The target is an Hpt domain-containing protein from a Flavobacteriales bacterium.

Target sequence: MDNAFQQGPVMPVTDLSYLNDLSGGDPAFVVEMIDLFNDKIPEYLQQLENHMLKQDWQEVKALAHTIKPNIDYMGIDNLKEVVRRIEKLAGEETETEEIPALLSKMKEVCSEAIQELRVEADKLR

Starting nanobody, numbered sequentially along the chain: QVQLQESGGGLVQAGGSLRLSCAASEHNDDTYFLGWFRQAPGKEREFVAAIIVLEDFIYYADSVKGRFTISRDNAKRTQYLQMSSLKPEDTAVYYCAADLGGYSDNPSEPTVYWGQGTQVTVSS

Predicted structure:
Amino acid sequence: MDNAFQQGPVMPVTDLSYLNDLSGGDPAFVVEMIDLFNDKIPEYLQQLENHMLKQDWQEVKALAHTIKPNIDYMGIDNLKEVVRRIEKLAGEETETEEIPALLSKMKEVCSEAIQELRVEADKLR
Amino acid sequence: QVQLQESGGGLVQAGGSLRLSCAASEHNDDTYFLGWFRQAPGKEREFVAAIIVLEDFIYYADSVKGRFTISRDNAKRTQYLQMSSLKPEDTAVYYCAADLGGYSDNPSEPTVYWGQGTQVTVSS
Repeated sequence: MDNAFQQGPVMPVTDLSYLNDLSGGDPAFVVEMIDLFNDKIPEYLQQLENHMLKQDWQEVKALAHTIKPNIDYMGIDNLKEVVRRIEKLAGEETETEEIPALLSKMKEVCSEAIQELRVEADKLR
Repeated sequence: QVQLQESGGGLVQAGGSLRLSCAASEHNDDTYFLGWFRQAPGKEREFVAAIIVLEDFIYYADSVKGRFTISRDNAKRTQYLQMSSLKPEDTAVYYCAADLGGYSDNPSEPTVYWGQGTQVTVSS
């Protein structure tokens, strides 16, 4: 199987149609929201992980809550349930052994989202 | 049922000032986004100014930087757009918008509420 992974279709993890509709197609608003996402999400994920490792579950809940609109506005459908699951489990302090795998998924998809959004923002500048 | 109500629009001469207000019918501590947009006749709606509440981050479109100021008074559930040094090209219907952090345990699209608009007319 020669380089099939390199030739496969690129499946975007983000969907900017909501932001485009909201802005009326004004690229300045879309770029600003993208720049804010790319600036803040890595910091929030690092803080979330730090609190998870200390088992500070109410802080994990608070960070998941903060991340949630970022996921929704960028149309990251793969993470909408994931971020809400983290928020719920941390808030209830139940089944918290699931949270490391959910956070790993968040980090993976957000890394892809940041790269996608960087390209999209560059096109709009 | 959330409603947003703009006020403060009107006719003003170029170089003048207006202050727009937007009151929300319900209090919400979970607010994510407050913003102002405008639409001139025959044009698309365009972004004017926004507050991303959790980040205390304020953004202005280039066309209004240094002339417009967005602010909020959470106790009154009101956001404001102070407009100074107005130009004829600022003539538009101005809409306030807010994402008040709607609640759902299930995935959903963001819920943004819009006001009905207030006319601002800047004469030469």

All structures and effects on binding described here are computed, not measured.

## Round 1: Gly101 and Asn106

Q: In the binder's CDR3 loop, Gly101 has no stable target contact, and Asn106 makes a backbone hydrogen bond to target Arg84. What do Gly101→Met and Asn106→Ser do?

A: Together they are predicted to strengthen binding, and this design becomes the parent, the base for further edits. Met101 rests against target Asp72, while Ser106 keeps the backbone bond. The added packing may explain the gain, though neither edit is tested alone.

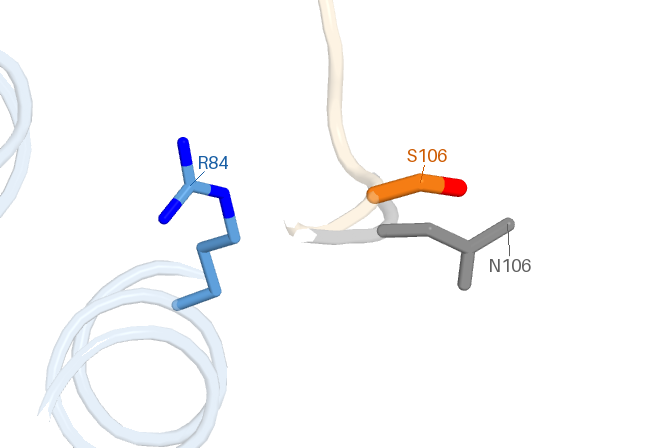
Asn106→Ser beside target Arg84, with the old side chain gray, the new one orange and the target blue. Throughout, dashed lines are the polar contacts of just the one model drawn; the discussion ignores those that don't recur across predictions.

## Round 2: Gly102 and Pro110

Q: Also in CDR3, Gly102 makes no lasting contact, while Pro110 nestles against target Tyr18, Asp72 and Tyr73. What follows from Gly102→Ser and Pro110→Ile?

A: Binding is predicted to stay about the same, so the parent stands. Ser102 finds no steady partner, and Ile110 touches the same residues as proline. Another nonpolar side chain can apparently cover this tyrosine-rich patch.

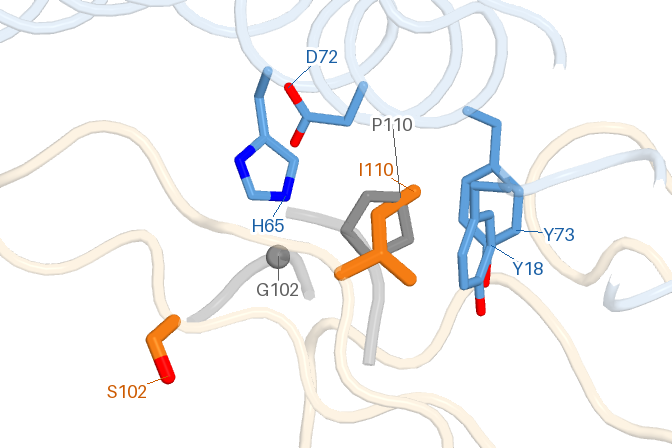
Pro110→Ile and Gly102→Ser with target Tyr18, His65, Asp72 and Tyr73.

## Round 3: Tyr32

Q: Tyr32, in the binder's CDR1, lies against target Pro69 and Tyr73. How does Tyr32→His fare?

A: It is predicted to weaken binding greatly and is dropped. His32 keeps both neighbors, but its smaller, more polar ring may fill the space less well. Elsewhere, binder Glu55 trades its packing against target Leu36 and Lys40 for a hydrogen bond to Asn70.

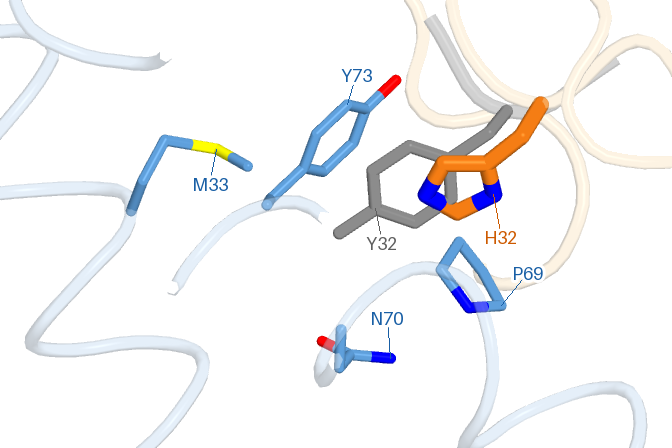
Tyr32→His among target Met33, Pro69, Asn70 and Tyr73.

## Round 4: Phe57

Q: Phe57 of CDR2 touches target Glu32 and Leu36. What happens when Phe57→Tyr adds a hydroxyl?

A: The edit is predicted to leave binding essentially unchanged, and phenylalanine stays. Tyr57 keeps both contacts and hydrogen-bonds to target Glu32. That bond may do little more than replace the ones both groups would make with water.

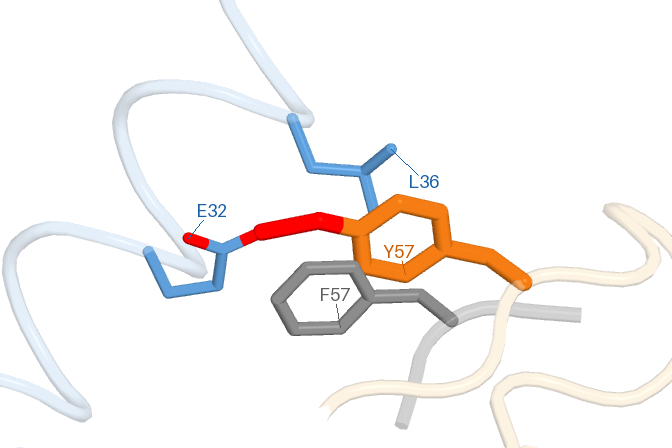
Phe57→Tyr next to target Glu32 and Leu36.

## Round 5: Met101 and Pro110

Q: In CDR3, Met101 contacts target Asp72, and Pro110 contacts target Tyr18, Asp72 and Tyr73. What comes of Met101→Leu with Pro110→Gly?

A: The pair is predicted to weaken binding sharply, so neither is kept. Leu101 meets target Pro69 instead, and Gly110 only grazes target Tyr18. Stripping the side chain from position 110 probably leaves the tyrosine patch uncovered, although the leucine may contribute too.

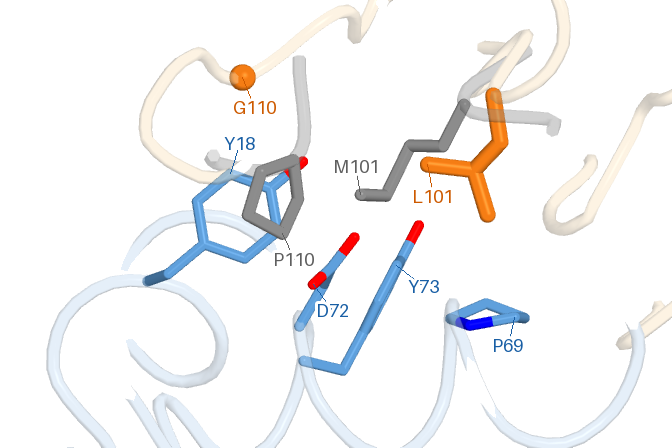
Met101→Leu and Pro110→Gly with target Tyr18, Pro69, Asp72 and Tyr73.

## Round 6: Glu55

Q: Glu55 of CDR2 lies against target Leu36, Lys40 and Tyr44, and hydrogen-bonds to that tyrosine. What does Glu55→Leu do?

A: Binding is predicted to weaken, and the parent keeps glutamate. Leu55 touches only target Tyr44, with no hydrogen bond. A carboxylate probably suits a site that offers both a hydroxyl and a positively charged lysine.

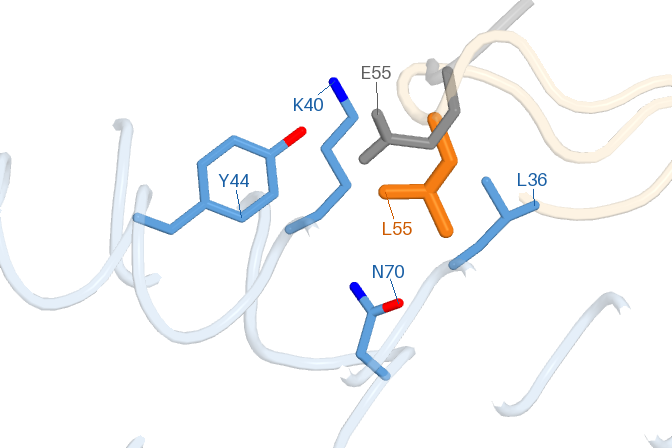
Glu55→Leu near target Leu36, Lys40, Tyr44 and Asn70.

## Round 7: Tyr32 and Thr111

Q: Binder Tyr32 sits against target Pro69 and Tyr73, while Thr111 of CDR3 just brushes target Tyr18. How do Tyr32→Ile and Thr111→Val turn out?

A: They are predicted to weaken binding substantially and are discarded. Ile32 retains both partners, and Val111 has no stable contact. Read alongside round 3, this suggests that tyrosine's broad ring fits especially well, but the loss of threonine's hydroxyl could also matter.

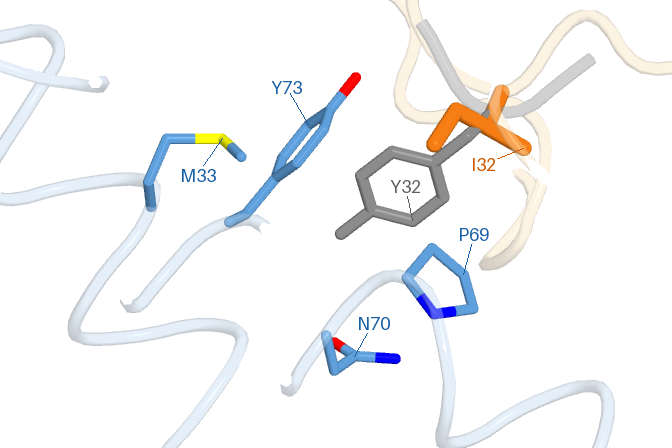
Tyr32→Ile among target Met33, Pro69, Asn70 and Tyr73.

## Round 8: Ala50 and Asp99

Q: Ala50 of CDR2 scarcely reaches target Phe29. Asp99 of CDR3 touches target Tyr73 and hydrogen-bonds to it. What about Ala50→Met with Asp99→Leu?

A: This combination is predicted to weaken binding greatly, so the parent is unchanged. Met50 reaches target Phe29 and Met33, but Leu99 loses hold of the target, and binder Tyr59 loses its hydrogen bonds to target Asp26 and Phe29. The missing polar bonds, crowding by methionine, or both could be responsible.

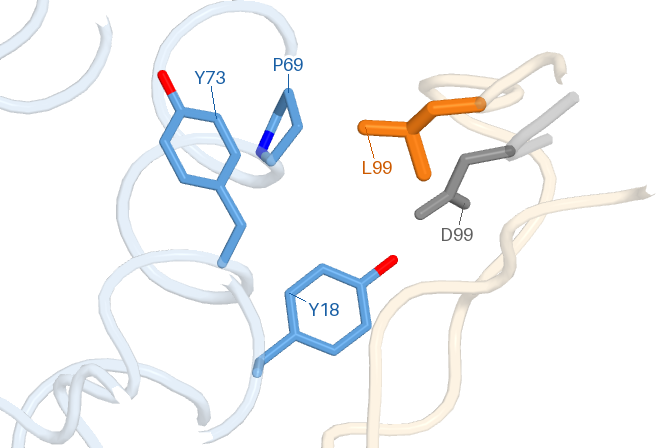
Asp99→Leu with target Tyr18, Pro69 and Tyr73.

## Round 9: Glu55

Q: Binder Glu55 still contacts target Leu36 and Lys40 and bonds to Tyr44. What is the effect of a flexible, uncharged replacement, Glu55→Met?

A: Methionine is predicted to weaken binding and is not adopted. It settles among target Met33, Leu36, Pro69 and Asn70, leaving Lys40 and Tyr44 behind. The new packing seems not to repay the loss of glutamate's polar interactions.

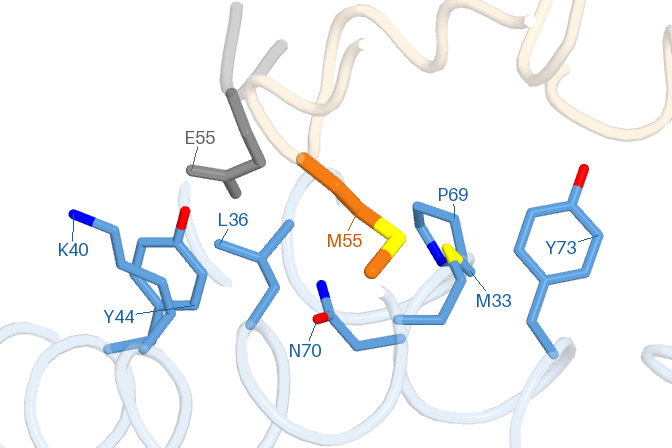
Glu55→Met amid target Met33, Leu36, Lys40, Tyr44, Pro69 and Asn70.

## Round 10: Leu54 and Ser108

Q: Leu54 of CDR2 leans on target Thr66, and Ser108 of CDR3 makes a backbone hydrogen bond to target Lys80. Where do Leu54→Asp and Ser108→Gly lead?

A: They are predicted to strengthen binding, and both enter the parent. Asp54 has no steady partner and Gly108 keeps the backbone bond, so the contacts do not explain the gain. Glycine might let the loop bend more comfortably, but its effect cannot be separated from the aspartate's.

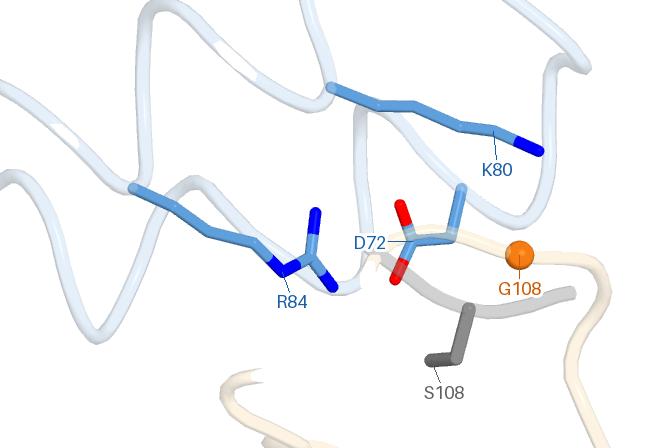
Ser108→Gly near target Asp72, Lys80 and Arg84.

## Round 11: Pro107

Q: Pro107 of CDR3 rests against target Lys80, Glu81 and Arg84. What does Pro107→Gly change?

A: The edit is predicted to weaken binding, so proline remains. Gly107 makes a backbone hydrogen bond to target Lys80 but gives up the packing. Proline's ring probably supplies a compact surface for these long side chains while steadying the loop.

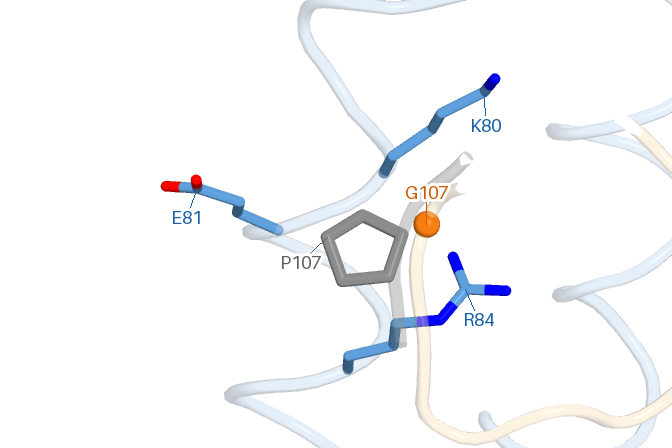
Pro107→Gly beside target Lys80, Glu81 and Arg84.

## Round 12: Ile52

Q: Ile52 of CDR2 presses against target Met33 and Leu36. How does the design respond to Ile52→Ser?

A: Binding is predicted to weaken sharply, and the edit is dropped. Ser52 makes no stable contact, and nearby binder Glu55 loses its hydrogen bond to target Tyr44. Serine is probably too small and polar for this hydrophobic surface.

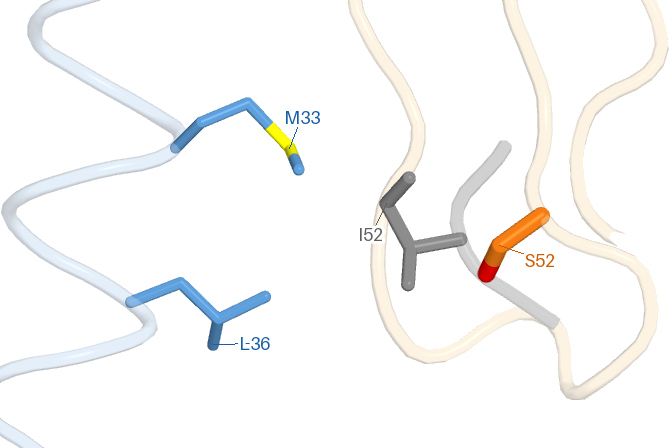
Ile52→Ser with target Met33 and Leu36.

## Round 13: Glu55 and Pro110

Q: Binder Glu55 now touches target Leu36 and bonds to Tyr44, while binder Pro110 covers target Tyr18, Asp72 and Tyr73, with a backbone bond to Tyr18. What do Glu55→Trp and Pro110→Glu bring?

A: The two are predicted to weaken binding greatly, and neither carries forward. Trp55 keeps the hydrogen bond and also reaches target Lys40 and Asn70, but Glu110 has no lasting contact. A negative charge near target Asp72 is plausibly unfavorable, though tryptophan's bulk may cost something too.

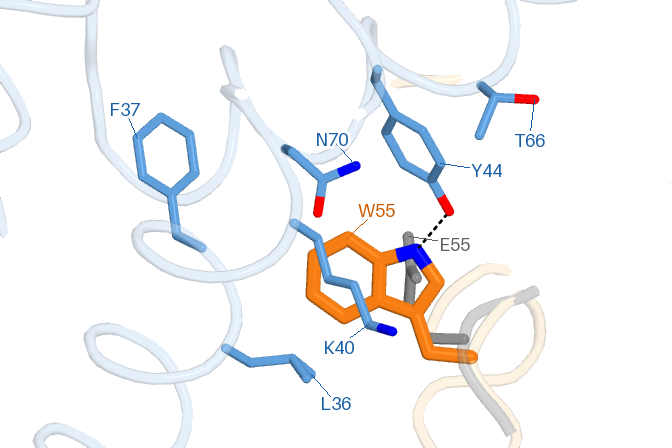
Glu55→Trp among target Leu36, Lys40, Tyr44 and Asn70.

## Round 14: Phe33 and Pro107

Q: Phe33 of CDR1 touches target Leu22, Phe29 and Tyr73, and binder Pro107 meets target Lys80, Glu81 and Arg84. What results from Phe33→Ile and Pro107→Ile?

A: With both edits, binding is predicted to weaken substantially, so the parent stands. Ile107 keeps proline's partners, but Ile33 reaches only target Tyr73. Losing a ring that spans several hydrophobic residues is a likely cause, although a looser CDR3 could add to it.

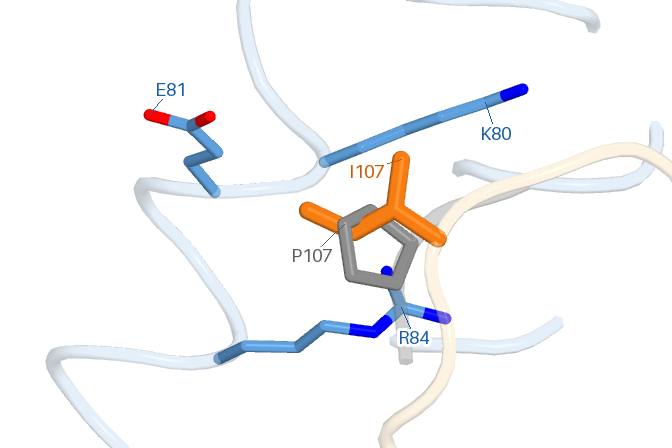
Pro107→Ile beside target Lys80, Glu81 and Arg84.

## Round 15: Glu55 and Gly102

Q: Binder Glu55 engages target Leu36 and Tyr44, while Gly102 of CDR3 skims target Pro69. How does Glu55→Met fare alongside Gly102→Met?

A: The pair is predicted to weaken binding and is set aside. The binder shifts on the target, with Met55 meeting target Met33, Leu36, Pro69 and Tyr73, and Met102 meeting target Tyr18, Asp72 and Tyr73. Binder Tyr32 loses its usual partners, so the new packing seems to come at the expense of the existing fit.

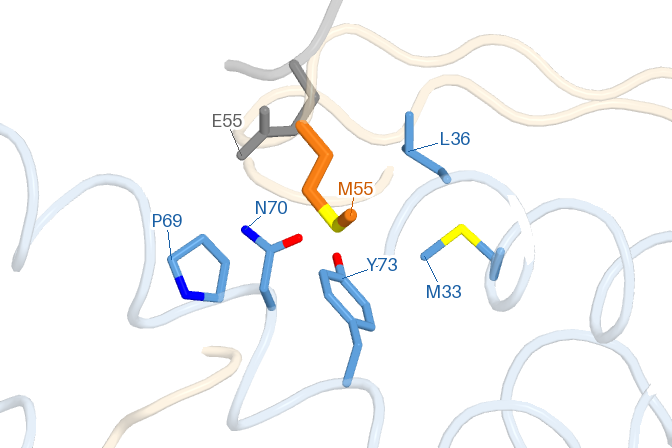
Glu55→Met near target Met33, Leu36, Pro69 and Tyr73, with the old binder overlaid on the new pose.

## Round 16: Pro107 and Gly108

Q: In CDR3, Pro107 lies against target Lys80, Glu81 and Arg84, and Gly108 bonds through its backbone to that lysine. What happens with Pro107→Tyr and Gly108→Tyr?

A: The tyrosines are predicted to weaken binding and are not kept. Tyr108 retains the backbone bond and takes over proline's contacts, while Tyr107 makes a backbone bond to target Arg84. The contacts offer no clear explanation, but proline and glycine may better support the loop's shape.

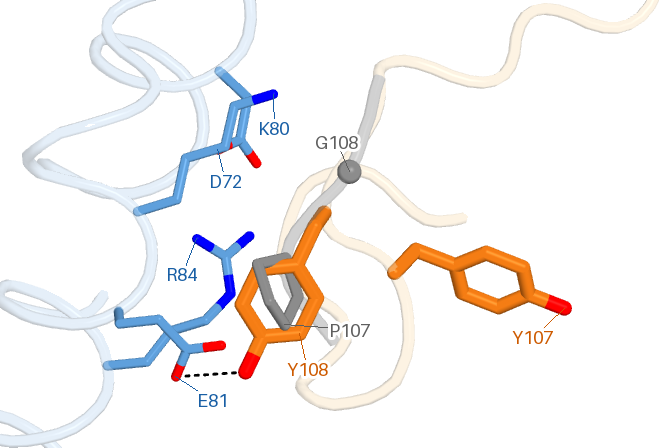
Pro107→Tyr and Gly108→Tyr with target Asp72, Lys80, Glu81 and Arg84.

## Round 17: Tyr59

Q: Tyr59 of CDR2 touches target Asp26, Ala28, Phe29 and Glu32, hydrogen-bonding to Asp26 and the backbone of Phe29. What does Tyr59→Ile do?

A: It is predicted to strengthen binding and joins the parent. Ile59 gives up the hydrogen bonds and sits against target Phe29, Glu32 and Met33, while Lys65 of the binder's framework gains a salt bridge to target Glu32. A closer hydrophobic fit and the new charge pair may outweigh the lost bonds.

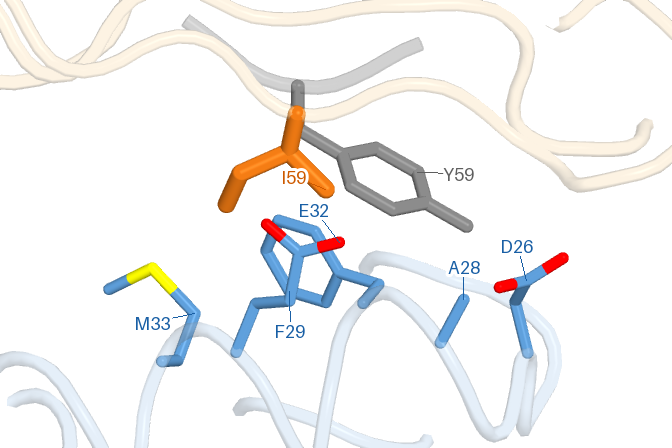
Tyr59→Ile among target Asp26, Ala28, Phe29, Glu32 and Met33.

## Round 18: Ile52

Q: Binder Ile52 contacts target Met33 and Leu36. What is the effect of swapping in its isomer, Ile52→Leu?

A: Binding is predicted to weaken, so isoleucine stays. Leu52 touches target Met33 but misses Leu36, and binder Asp30 loses its hydrogen bond to target His65. Side-chain shape appears to matter here as well as hydrophobicity.

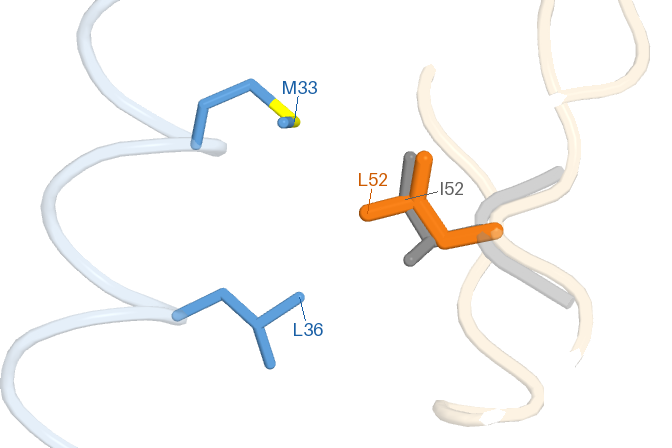
Ile52→Leu with target Met33 and Leu36.

## What this target wants

The best design comes from round 17. Its edits, Leu54→Asp, Tyr59→Ile, Gly101→Met, Asn106→Ser and Ser108→Gly, are together predicted to strengthen binding greatly over the start.

Final sequence: QVQLQESGGGLVQAGGSLRLSCAASEHNDDTYFLGWFRQAPGKEREFVAAIIVDEDFIIYADSVKGRFTISRDNAKRTQYLQMSSLKPEDTAVYYCAADLMGYSDSPGEPTVYWGQGTQVTVSS

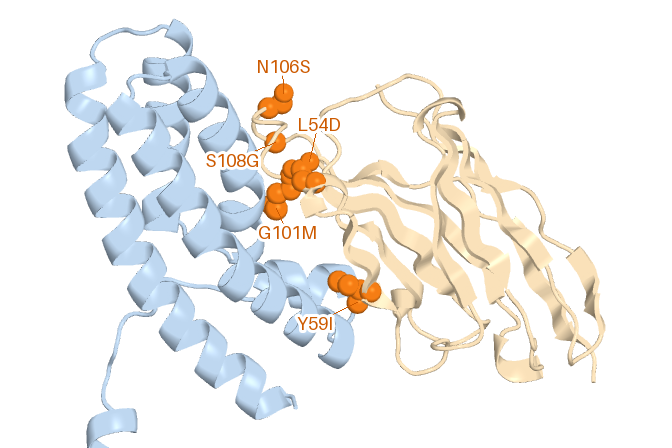
The final complex, with the target pale blue, the binder pale orange and side chains that differ from the start as orange spheres.

The predictions favor well-fitted nonpolar side chains over target Leu22, Phe29, Met33 and Leu36. Single edits support isoleucine at binder positions 52 and 59, and a paired edit points to phenylalanine at 33. Against target Pro69 and Tyr73, they favor the binder's Tyr32 over smaller replacements.

Selected polar groups also appear to count. Binder Glu55, near target Lys40 and Tyr44, is preferred to leucine or methionine. Binder Asp99, bonded to target Tyr73, looks worth keeping, though it is never edited alone.

In CDR3, the predictions favor proline at 107 and, less certainly, methionine at 101, glycine at 108 and a nonpolar residue such as proline or isoleucine at 110. The evidence for these last three comes only from paired edits, and Pro110 is not among the contacts in the final model.

They argue against shrinking the CDR1 aromatics, putting a small polar residue at 52, placing glycine or glutamate at 110, and trading the carboxylate at 55 for nonpolar packing. Touching more of this target does not by itself improve predicted binding.